The target is a TfoX N-terminal domain-containing protein from Nitrosomonadales, and the sequence used may cover just one domain of it. The binding site is a mostly helical surface, where a patch of aromatic and aliphatic side chains is bordered by acidic residues.

Target sequence: MSSTHNEFVDYVVGLMADWAAVSARRMFGGYGLYREGLMFALVADDELFFKTDAGNVTHFERAGSRPFVYQSQTRTVQMSYWSAPESSLESPAEMSAWCQSAYGAALRALAAKAGKPAKGKHK

The binder is a 115-residue nanobody, starting from this sequence: QLQLVESGGGLVQAGGSMRLSCAASRNTRRQIVGWHRQAPGKQRELVAKIFYISTDYADSVKGRFTISRDNTKNTVYLQMNSLKVEDTAVYYCAAIKPIRDESYWGQGTQVTVSS

Computed backbone of the complex, before any changes:
């Protein structure tokens, strides 16, 4: 469990404890949130975003969430993360449900990568 | 700018109760809101804080003081029970935005506990 210097991240991770042990890792512009080594959420500018895919994104849309958008000098990129519903930050039960949805998307993404044919390993 | 106005202070006998209010000019839902106090000749100390549903208290007030929030009124309360003479201080409301390290403070309200 990593310690952070961010009170919002510490609060969120604590609220998630009813669901799972979550660790926070610093990354450019914020923090990634991990369960068992798999990233399922991120925090940027003290706002929580959950991993999404086609299987869960409509639930986020219905809750009034918005996509996380990265802007560069030449383009705007919509990441597959959507903002946490505000009610999730006030209820451990709601937080747990949204975390499970995001973790499901992360697991599906991991499974998709595991099923791909091997490629050249030059990075 | 966020403005904070404390009220509810005054004179109370030891063993009595008092409720302080911190009215905010706008929503403080995403900020840590805390009560601090400063007794004569002492450093200002955190008494209680609230952030979303999380509350935390100084050891000296645990079990006697309760912080709460009414978001419909943009107001944070400090219920103080079983008051002691050593609780005498100016009580300040503060709101802190964690990531910006920005703080907003009220002007304070005097609480005097007489024996």
């Amino acid at each position: 469990m990593s310690s952070t210097h961010n009170e919002f991240v510490d609060y969120v991770v604590g609220l998630m404890a009813d669901w799972a042990a979550v660790s926070a890792r610093r990354m450019f512009g914020g923090y990634g949130l991990y369960r068992e080594g798999l990233m399922f959420a991120l925090v940027a500018d003290d706002e929580l975003f959950f991993k999404t895919d086609a299987g869960n994104v409509t639930h986020f849309e219905r809750a009034g969430s918005r996509p996380f958008v990265y802007q560069s000098q030449t383009r705007t990129v919509q990441m597959s993360y959507w903002s946490a519903p505000e009610s999730s930050l006030e209820s451990p039960a709601e937080m747990s449900a949204w975390c499970q949805s995001a973790y499901g998307a992360a697991l599906r993404a991991l499974a998709a990568k595991a099923g791909k044919p091997a490629k050249g390993k030059h990075k | 700018q966020l403005q904070l106005v404390e009220s509810g202070g005054g004179l109370v006998q030891a063993g009595g109760s008092m409720r302080l209010s911190c009215a905010a000019s706008r929503n403080t839902r995403r900020q840590i809101v805390g009560w601090h106090r400063q007794a004569p000749g002492k450093q200002r100390e955190l008494v209680a804080k609230i952030f979303y549903i999380s509350t935390d208290y100084a050891d000296s007030v645990k079990g006697r003081f309760t912080i709460s929030r009414d978001n419909t009124k943009n107001t944070v309360y400090l219920q103080m029970n079983s008051l002691k003479v050593e609780d005498t201080a100016v009580y300040y409301c503060a709101a802190i935005k964690p990531i910006r390290d920005e703080s907003y403070w009220g002007q304070g309200t005097q609480v005097t506990v007489s024996s």

Numbering runs sequentially along each chain and follows no antibody scheme. All structures and outcomes here are computed predictions, not measurements.

In the starting model, the binder's CDR2 covers the hydrophobic patch, with F51, Y52, I53 and S54 gathered around target Y11. From CDR1, R29 and R30 form salt bridges with target E90 and E86, respectively. Binder I32 and K49 meet target E7, while I99 and R100 of CDR3 reach the target loop carrying D45 and D46. Each candidate is made from the current lead, meaning the best design so far, and is compared with it.

The model suggests that R30K, in CDR1, leaves affinity for the target about where it was. The arginine forms a salt bridge with target E86, whereas the lysine keeps the charge but finds no lasting partner. That bridge therefore seems to contribute little in this setting. The starting design remains the current lead.

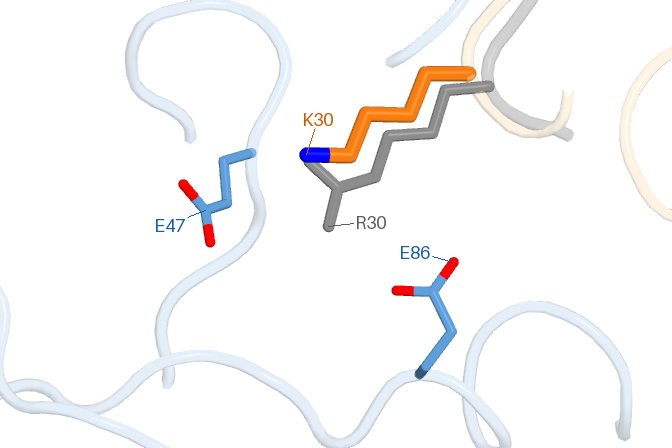
R30K beside target E47 and E86, with the old side chain in gray, the new one in orange and target residues in blue. Here and below, any dashes link polar atoms that lie close in one sampled model; the text counts only contacts that most of the models share.

Against the target, the Y52M form is predicted to perform far worse than the current lead. The CDR2 tyrosine rests against target F8, Y11 and L89, and with methionine there the model cannot place the binder reliably. Methionine is hydrophobic but flexible, so this patch probably needs the broad, rigid face of a ring.

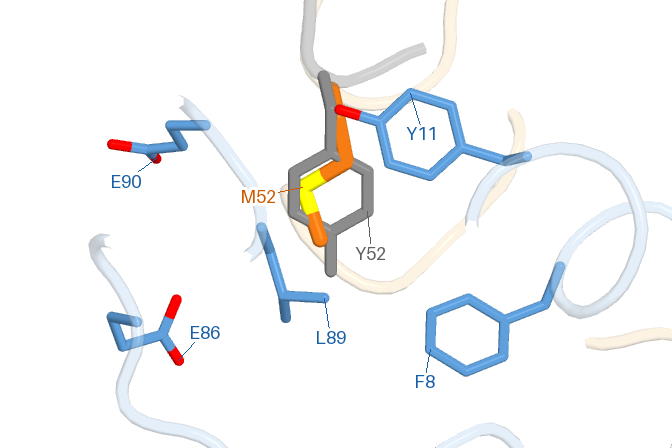
Y52M with target F8, Y11, E86, L89 and E90.

The sequence containing K49H, F51V and I53K, all in CDR2, is expected to bind much more loosely. In the current lead, K49 pairs with target E7, F51 lies against target F8 and Y11, and I53 fits among target Y11, L15, E90 and P92. The candidate has no dependable binding geometry. Removing a charge partner, shrinking an aromatic residue and putting lysine in a largely nonpolar spot could each do harm, and their effects cannot be separated.

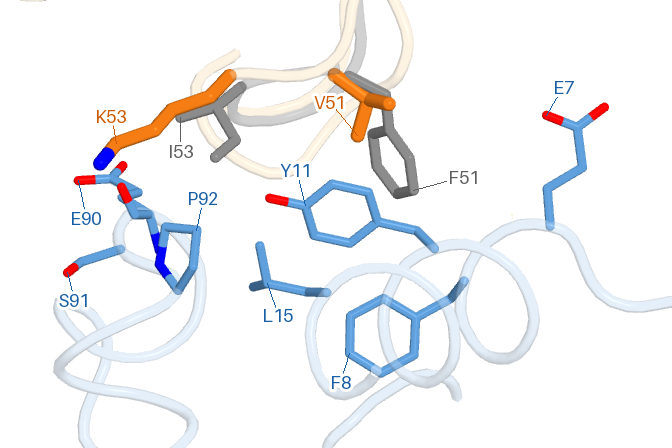
I53K and F51V laid onto the earlier design's pose, near target F8, Y11, L15 and P92.

Computed affinity following F51H and Y52H turns out far lower. The original CDR2 rings both cover target F8 and Y11, with Y52 also reaching target L89, but the double histidine gives no convincing complex. Histidine is smaller and more polar than either residue, which suggests that a flat ring alone is not enough for at least one of these positions.

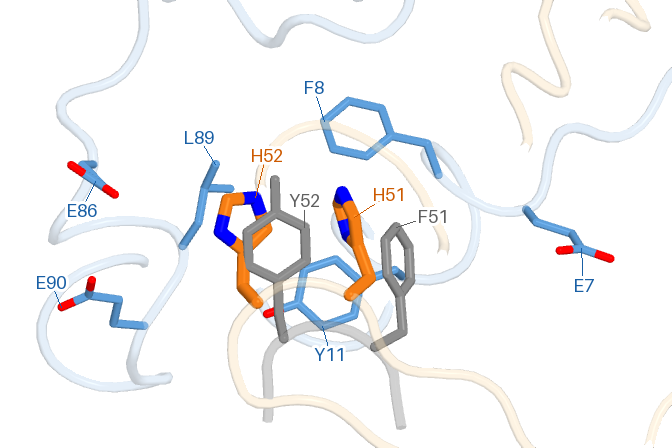
Y52H and F51H facing target E7, F8, Y11 and L89.

If R30E, I53L and S54Y are made, the binder is predicted to bind far worse. R30E puts a negative charge where arginine pairs with target E86. I53L moves the branch of a side chain fitted against target Y11, L15 and P92, and S54Y adds bulk beside target Y11. The model settles on no clear arrangement, and either repulsion or poor fit could be responsible.

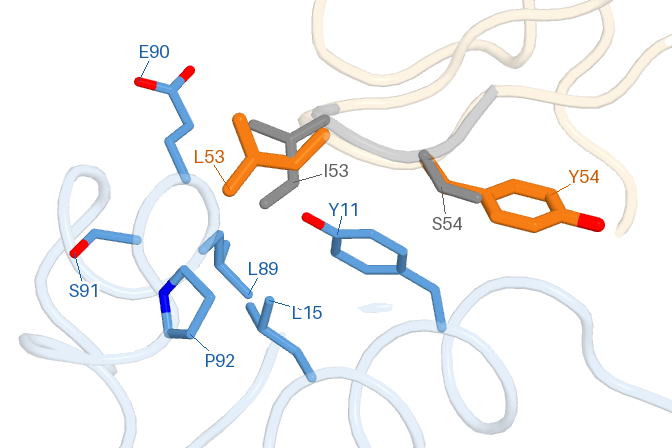
I53L and S54Y superimposed on the earlier design's pose, with target Y11, L15, E90 and P92.

In the model, F51Y in CDR2 together with I99G and D101S in CDR3 renders the binder much stickier toward the target. Y51 keeps the packing on target F8 and Y11 and extends it to E7. G99 gives up the isoleucine's contacts with target D45 and D46, and position 101 has no stable contact before or after. Elsewhere, binder R29 gains a salt bridge with target E86, while binder R100 loses its bridge to target D45. The original hold on that acidic loop thus appears dispensable, although this candidate alone cannot show which mutation helps. All three are carried forward in the new lead.

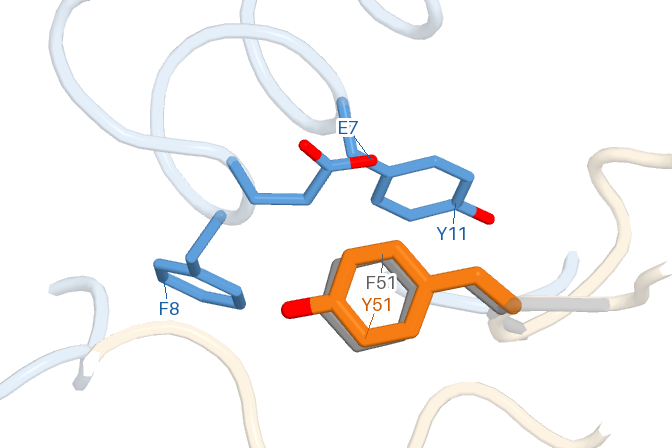
F51Y next to target E7, F8 and Y11.

The model suggests that Y51F leaves affinity lower than that of the current lead. Phenylalanine still covers target F8 and Y11 but no longer reaches E7. Binder R30 and R100 recover salt bridges with target E86 and D45, while binder R29 stops packing against target E86. This reversal isolates the tyrosine hydroxyl as useful here, perhaps because it gives the ring a polar tip at the edge of the hydrophobic patch. Y51 stays.

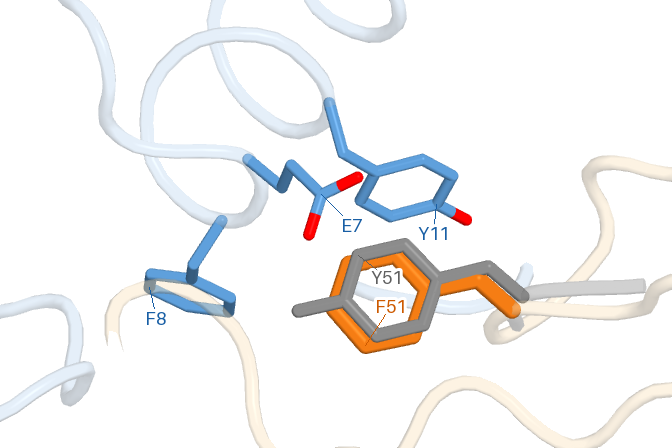
Y51F with target E7, F8 and Y11.

The form carrying R29H, Y52R and S54Y performs far worse than the current lead in the prediction. R29 had bridged target E86 and E90, a job poorly suited to a short, mostly neutral histidine. Y52R brings charge onto target F8, Y11 and L89, and S54Y enlarges a small neighbor of target Y11. No reliable complex emerges, so these remain possible causes of a shared loss.

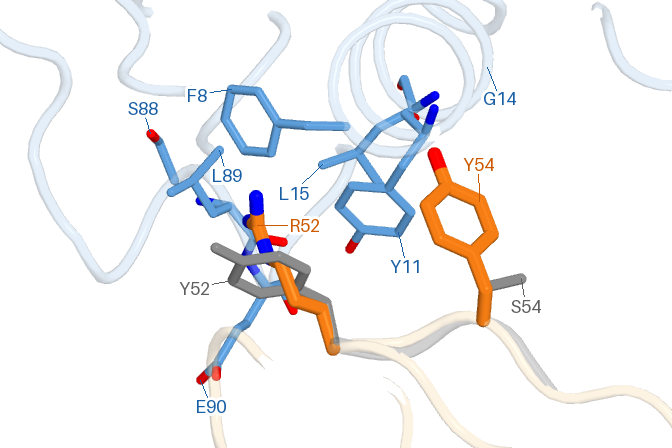
Y52R and S54Y placed on the earlier design's pose, among target F8, Y11, L15 and L89.

The sequence containing I53V is modelled as binding more loosely. Valine preserves this CDR2 position's backbone hydrogen bond to target Y11 and its packing on target Y11 and E90, but falls short of L15 and P92. Binder I32 also loses touch with target E7. The extra carbon of isoleucine probably matters because it fills the nonpolar space toward target L15 and P92.

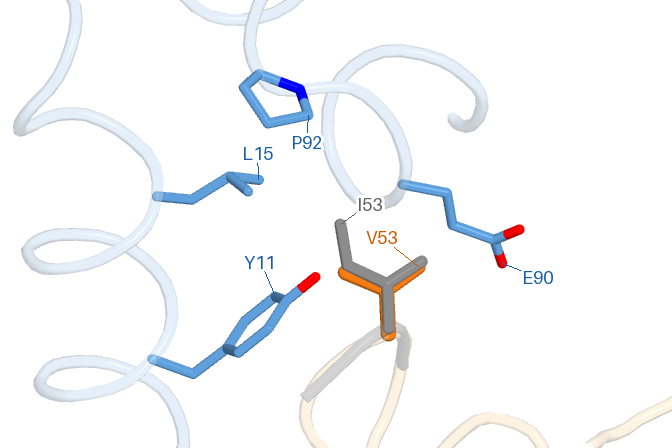
I53V among target Y11, L15, E90 and P92.

Predicted affinity after R29K in CDR1 and P98M in CDR3 comes out far lower. In the current lead, R29 pairs with target E86 and E90 and P98 leans on target E7, whereas the candidate cannot be positioned with confidence. Lysine may span the glutamates less well than arginine's broad guanidinium group, or losing proline may loosen CDR3.

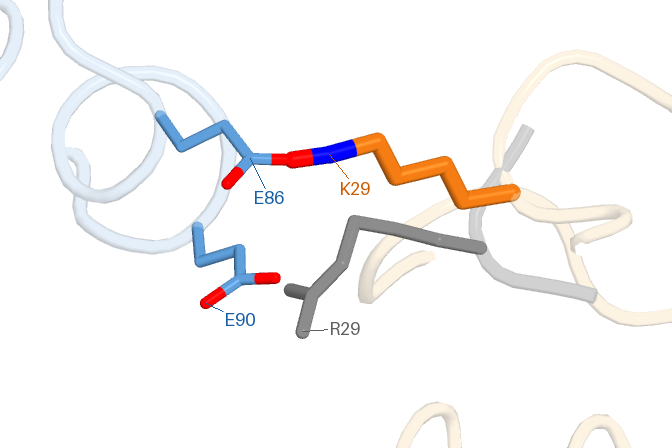
R29K beside target E86 and E90.

If I96R is made in CDR3, the binder is expected to bind better. Isoleucine has no persistent contact with the target, but the longer, positively charged arginine forms a salt bridge with target E7. The backbone of binder G99 now hydrogen-bonds to that glutamate too, while binder I32, Y51 and P98 stop packing on it. Binder R30 also regains its bridge to target E86. The likely benefit is that target E7 trades simple packing for partners suited to its charge. This candidate becomes the current lead.

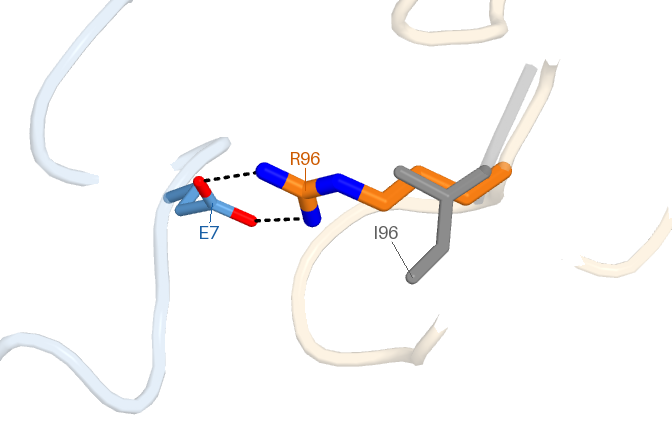
I96R and target E7.

Y52F in CDR2 and G99N in CDR3 together make the modelled binder stickier toward the target. F52 retains the packing on target F8, Y11 and L89 and adds E90, so the hydroxyl seems unnecessary here. N99 keeps the backbone hydrogen bond to target E7, and its amide adds hydrogen bonds to target N6, D46 and the E7 backbone, along with packing on N6. Binder R30 also gains a hydrogen bond to the backbone of target D46. The polar network is a plausible source of the gain, but neither mutation is tested alone. Both pass into the current lead.

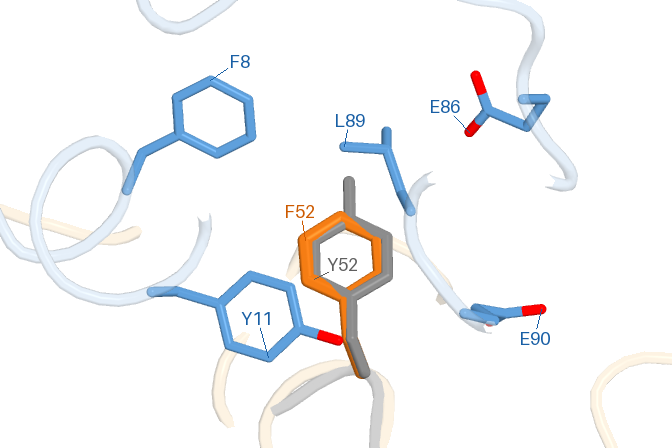
Y52F against target F8, Y11, E86, L89 and E90.

According to the model, Y51F, S54N and N99G leave affinity lower than before. In CDR2, F51 still lies on target F8 and Y11, and N54 touches target Y11 as serine does. The clearest change is in CDR3, where glycine keeps only the backbone bond to target E7. New packing by binder I32 on target E7, and by binder P98 on target E7 and F8, does not make up the difference. Losing the amide network probably hurts, though the CDR2 mutations may contribute.

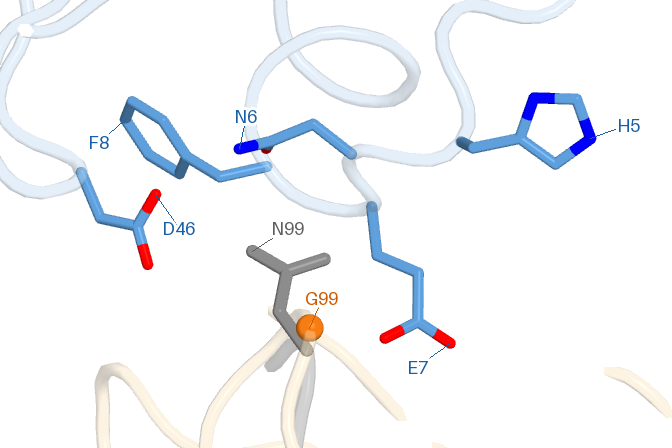
N99G near target H5, N6, E7, F8 and D46.

Against the target, the form with R29Y, R30H and F52H is computed to do far worse than the current lead. It removes the CDR1 arginines that pair with target E86 and E90, and sets a more polar ring where F52 meets target F8, Y11, L89 and E90. The model finds no trustworthy placement, plausibly because charge pairing and hydrophobic packing are weakened together.

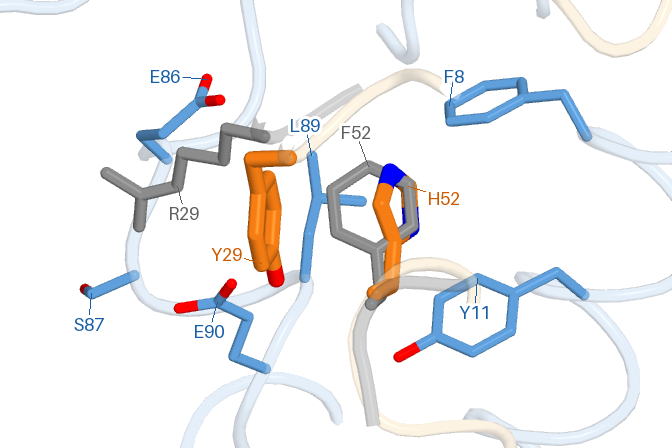
F52H and R29Y laid onto the earlier design's pose, with target F8, Y11, E86, L89 and E90.

The sequence containing R96N is predicted to bind much more loosely. Asparagine is shorter and uncharged, and the CDR3 salt bridge to target E7 disappears with no replacement at that position. Binder P98 returns to pack on target E7 without rescuing the result. Together with the isoleucine comparison, this points to a need for reach and positive charge at position 96.

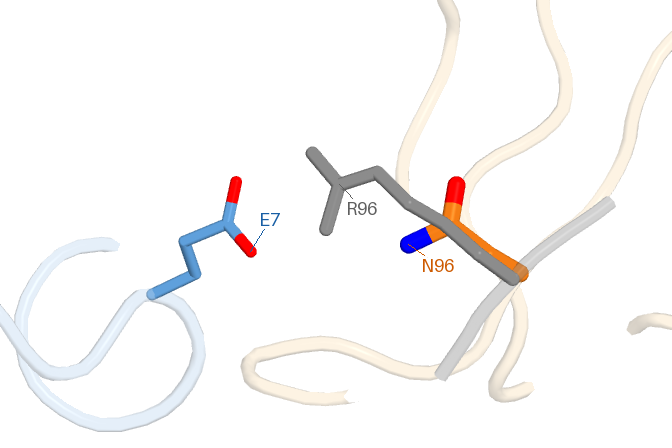
R96N and target E7.

With I53N and N99T, modelled affinity turns out far lower. N53 only grazes target Y11 and E90, losing the backbone hydrogen bond and the packing on target L15 and P92. T99 packs on and hydrogen-bonds to target D46 but lets go of N6 and E7. Binder I32, Y51 and P98 settle against target E7, and the binder's framework residue N71 loses a hydrogen bond to target E90. Both loops give up contacts, so the loss cannot be assigned to either mutation.

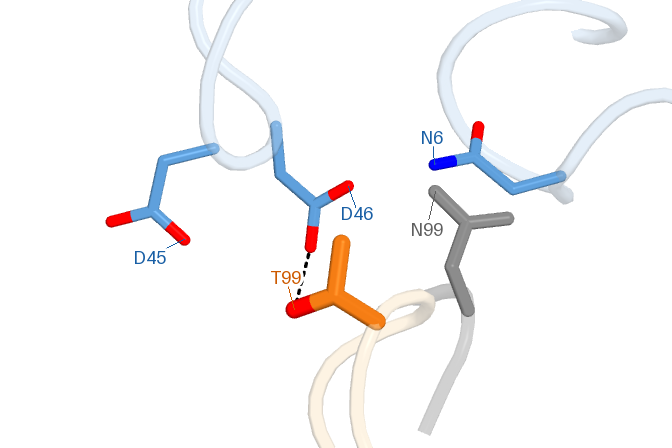
N99T near target N6, D45 and D46, with the old binder laid onto the new pose.

If I53V and S54W are made in CDR2, the binder is expected to bind worse. Valine again keeps its hold on target Y11 and E90 while missing L15 and P92. Tryptophan, for all its size, touches only target Y11, just as serine does, and the bond from binder N71 to target E90 is lost. The outcome resembles that of I53V alone, suggesting that bulk at position 54 does not replace the missing packing.

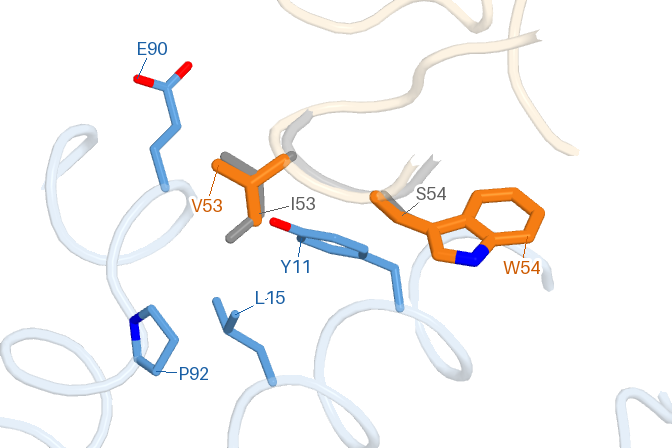
I53V and S54W with target Y11, L15, E90 and P92.

F52L, I53K and P98Y render the binder far less sticky in the prediction. The CDR2 mutations remove the ring lying on target F8, Y11 and L89 and bring a charge toward target L15 and P92. In CDR3, P98 only brushes target E7, F8 and D46, but it may help shape the loop. The candidate has no well-defined bound position, so the contacts cannot show which change costs most.

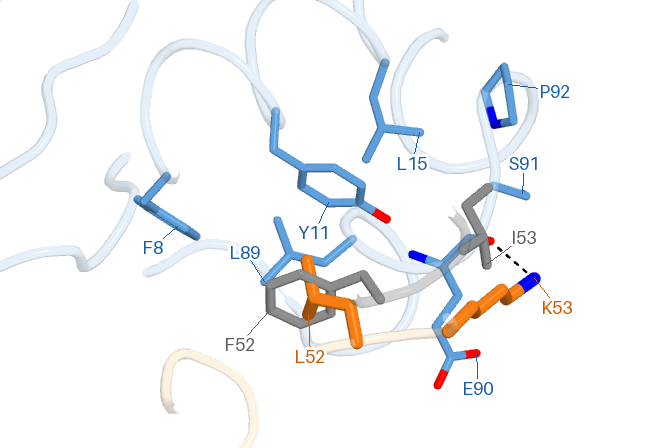
F52L and I53K among target F8, Y11, L15, L89 and P92.

The best design overall is the lead established by Y52F and G99N. It differs from the start by F51Y, Y52F, I96R, I99N and D101S, and is predicted to bind far better, with a confidently modelled interface.

Its sequence: QLQLVESGGGLVQAGGSMRLSCAASRNTRRQIVGWHRQAPGKQRELVAKIYFISTDYADSVKGRFTISRDNTKNTVYLQMNSLKVEDTAVYYCAARKPNRSESYWGQGTQVTVSS

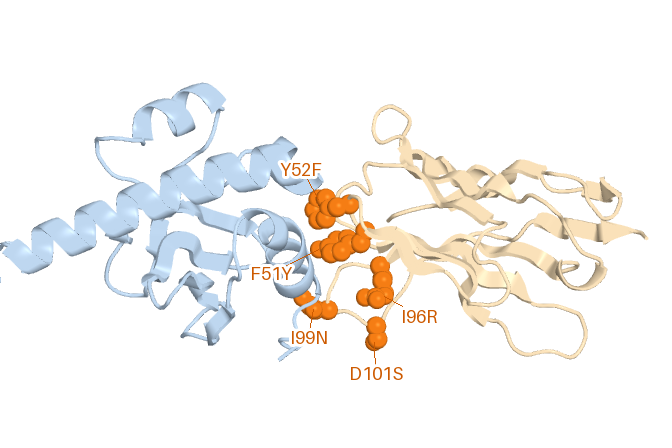
The whole final complex, with the target in pale blue, the binder in pale orange and side chains that differ from the start as orange spheres.

For this target, the predictions favor a closely fitted hydrophobic center in CDR2. Binder positions 51 and 52 call for six-membered aromatic rings over target F8 and Y11, with tyrosine preferred at 51 and either phenylalanine or tyrosine serving at 52. Position 53 is best as isoleucine, which reaches target L15 and P92, and a small serine suffices at 54.

Around that center, the predictions favor partners for the acidic rim. The best-supported is arginine at binder position 96, paired with target E7. Arginine at 29, facing target E86 and E90, and asparagine at 99, linking target N6, E7 and D46, also look worth keeping, though the evidence for both comes from combined mutations. Position 30 tolerates lysine, at least in the starting design. The changes to avoid are non-aromatic residues or histidine at 51 and 52, smaller, polar or charged residues at 53, and loss of the long, positive side chains at 29 and 96.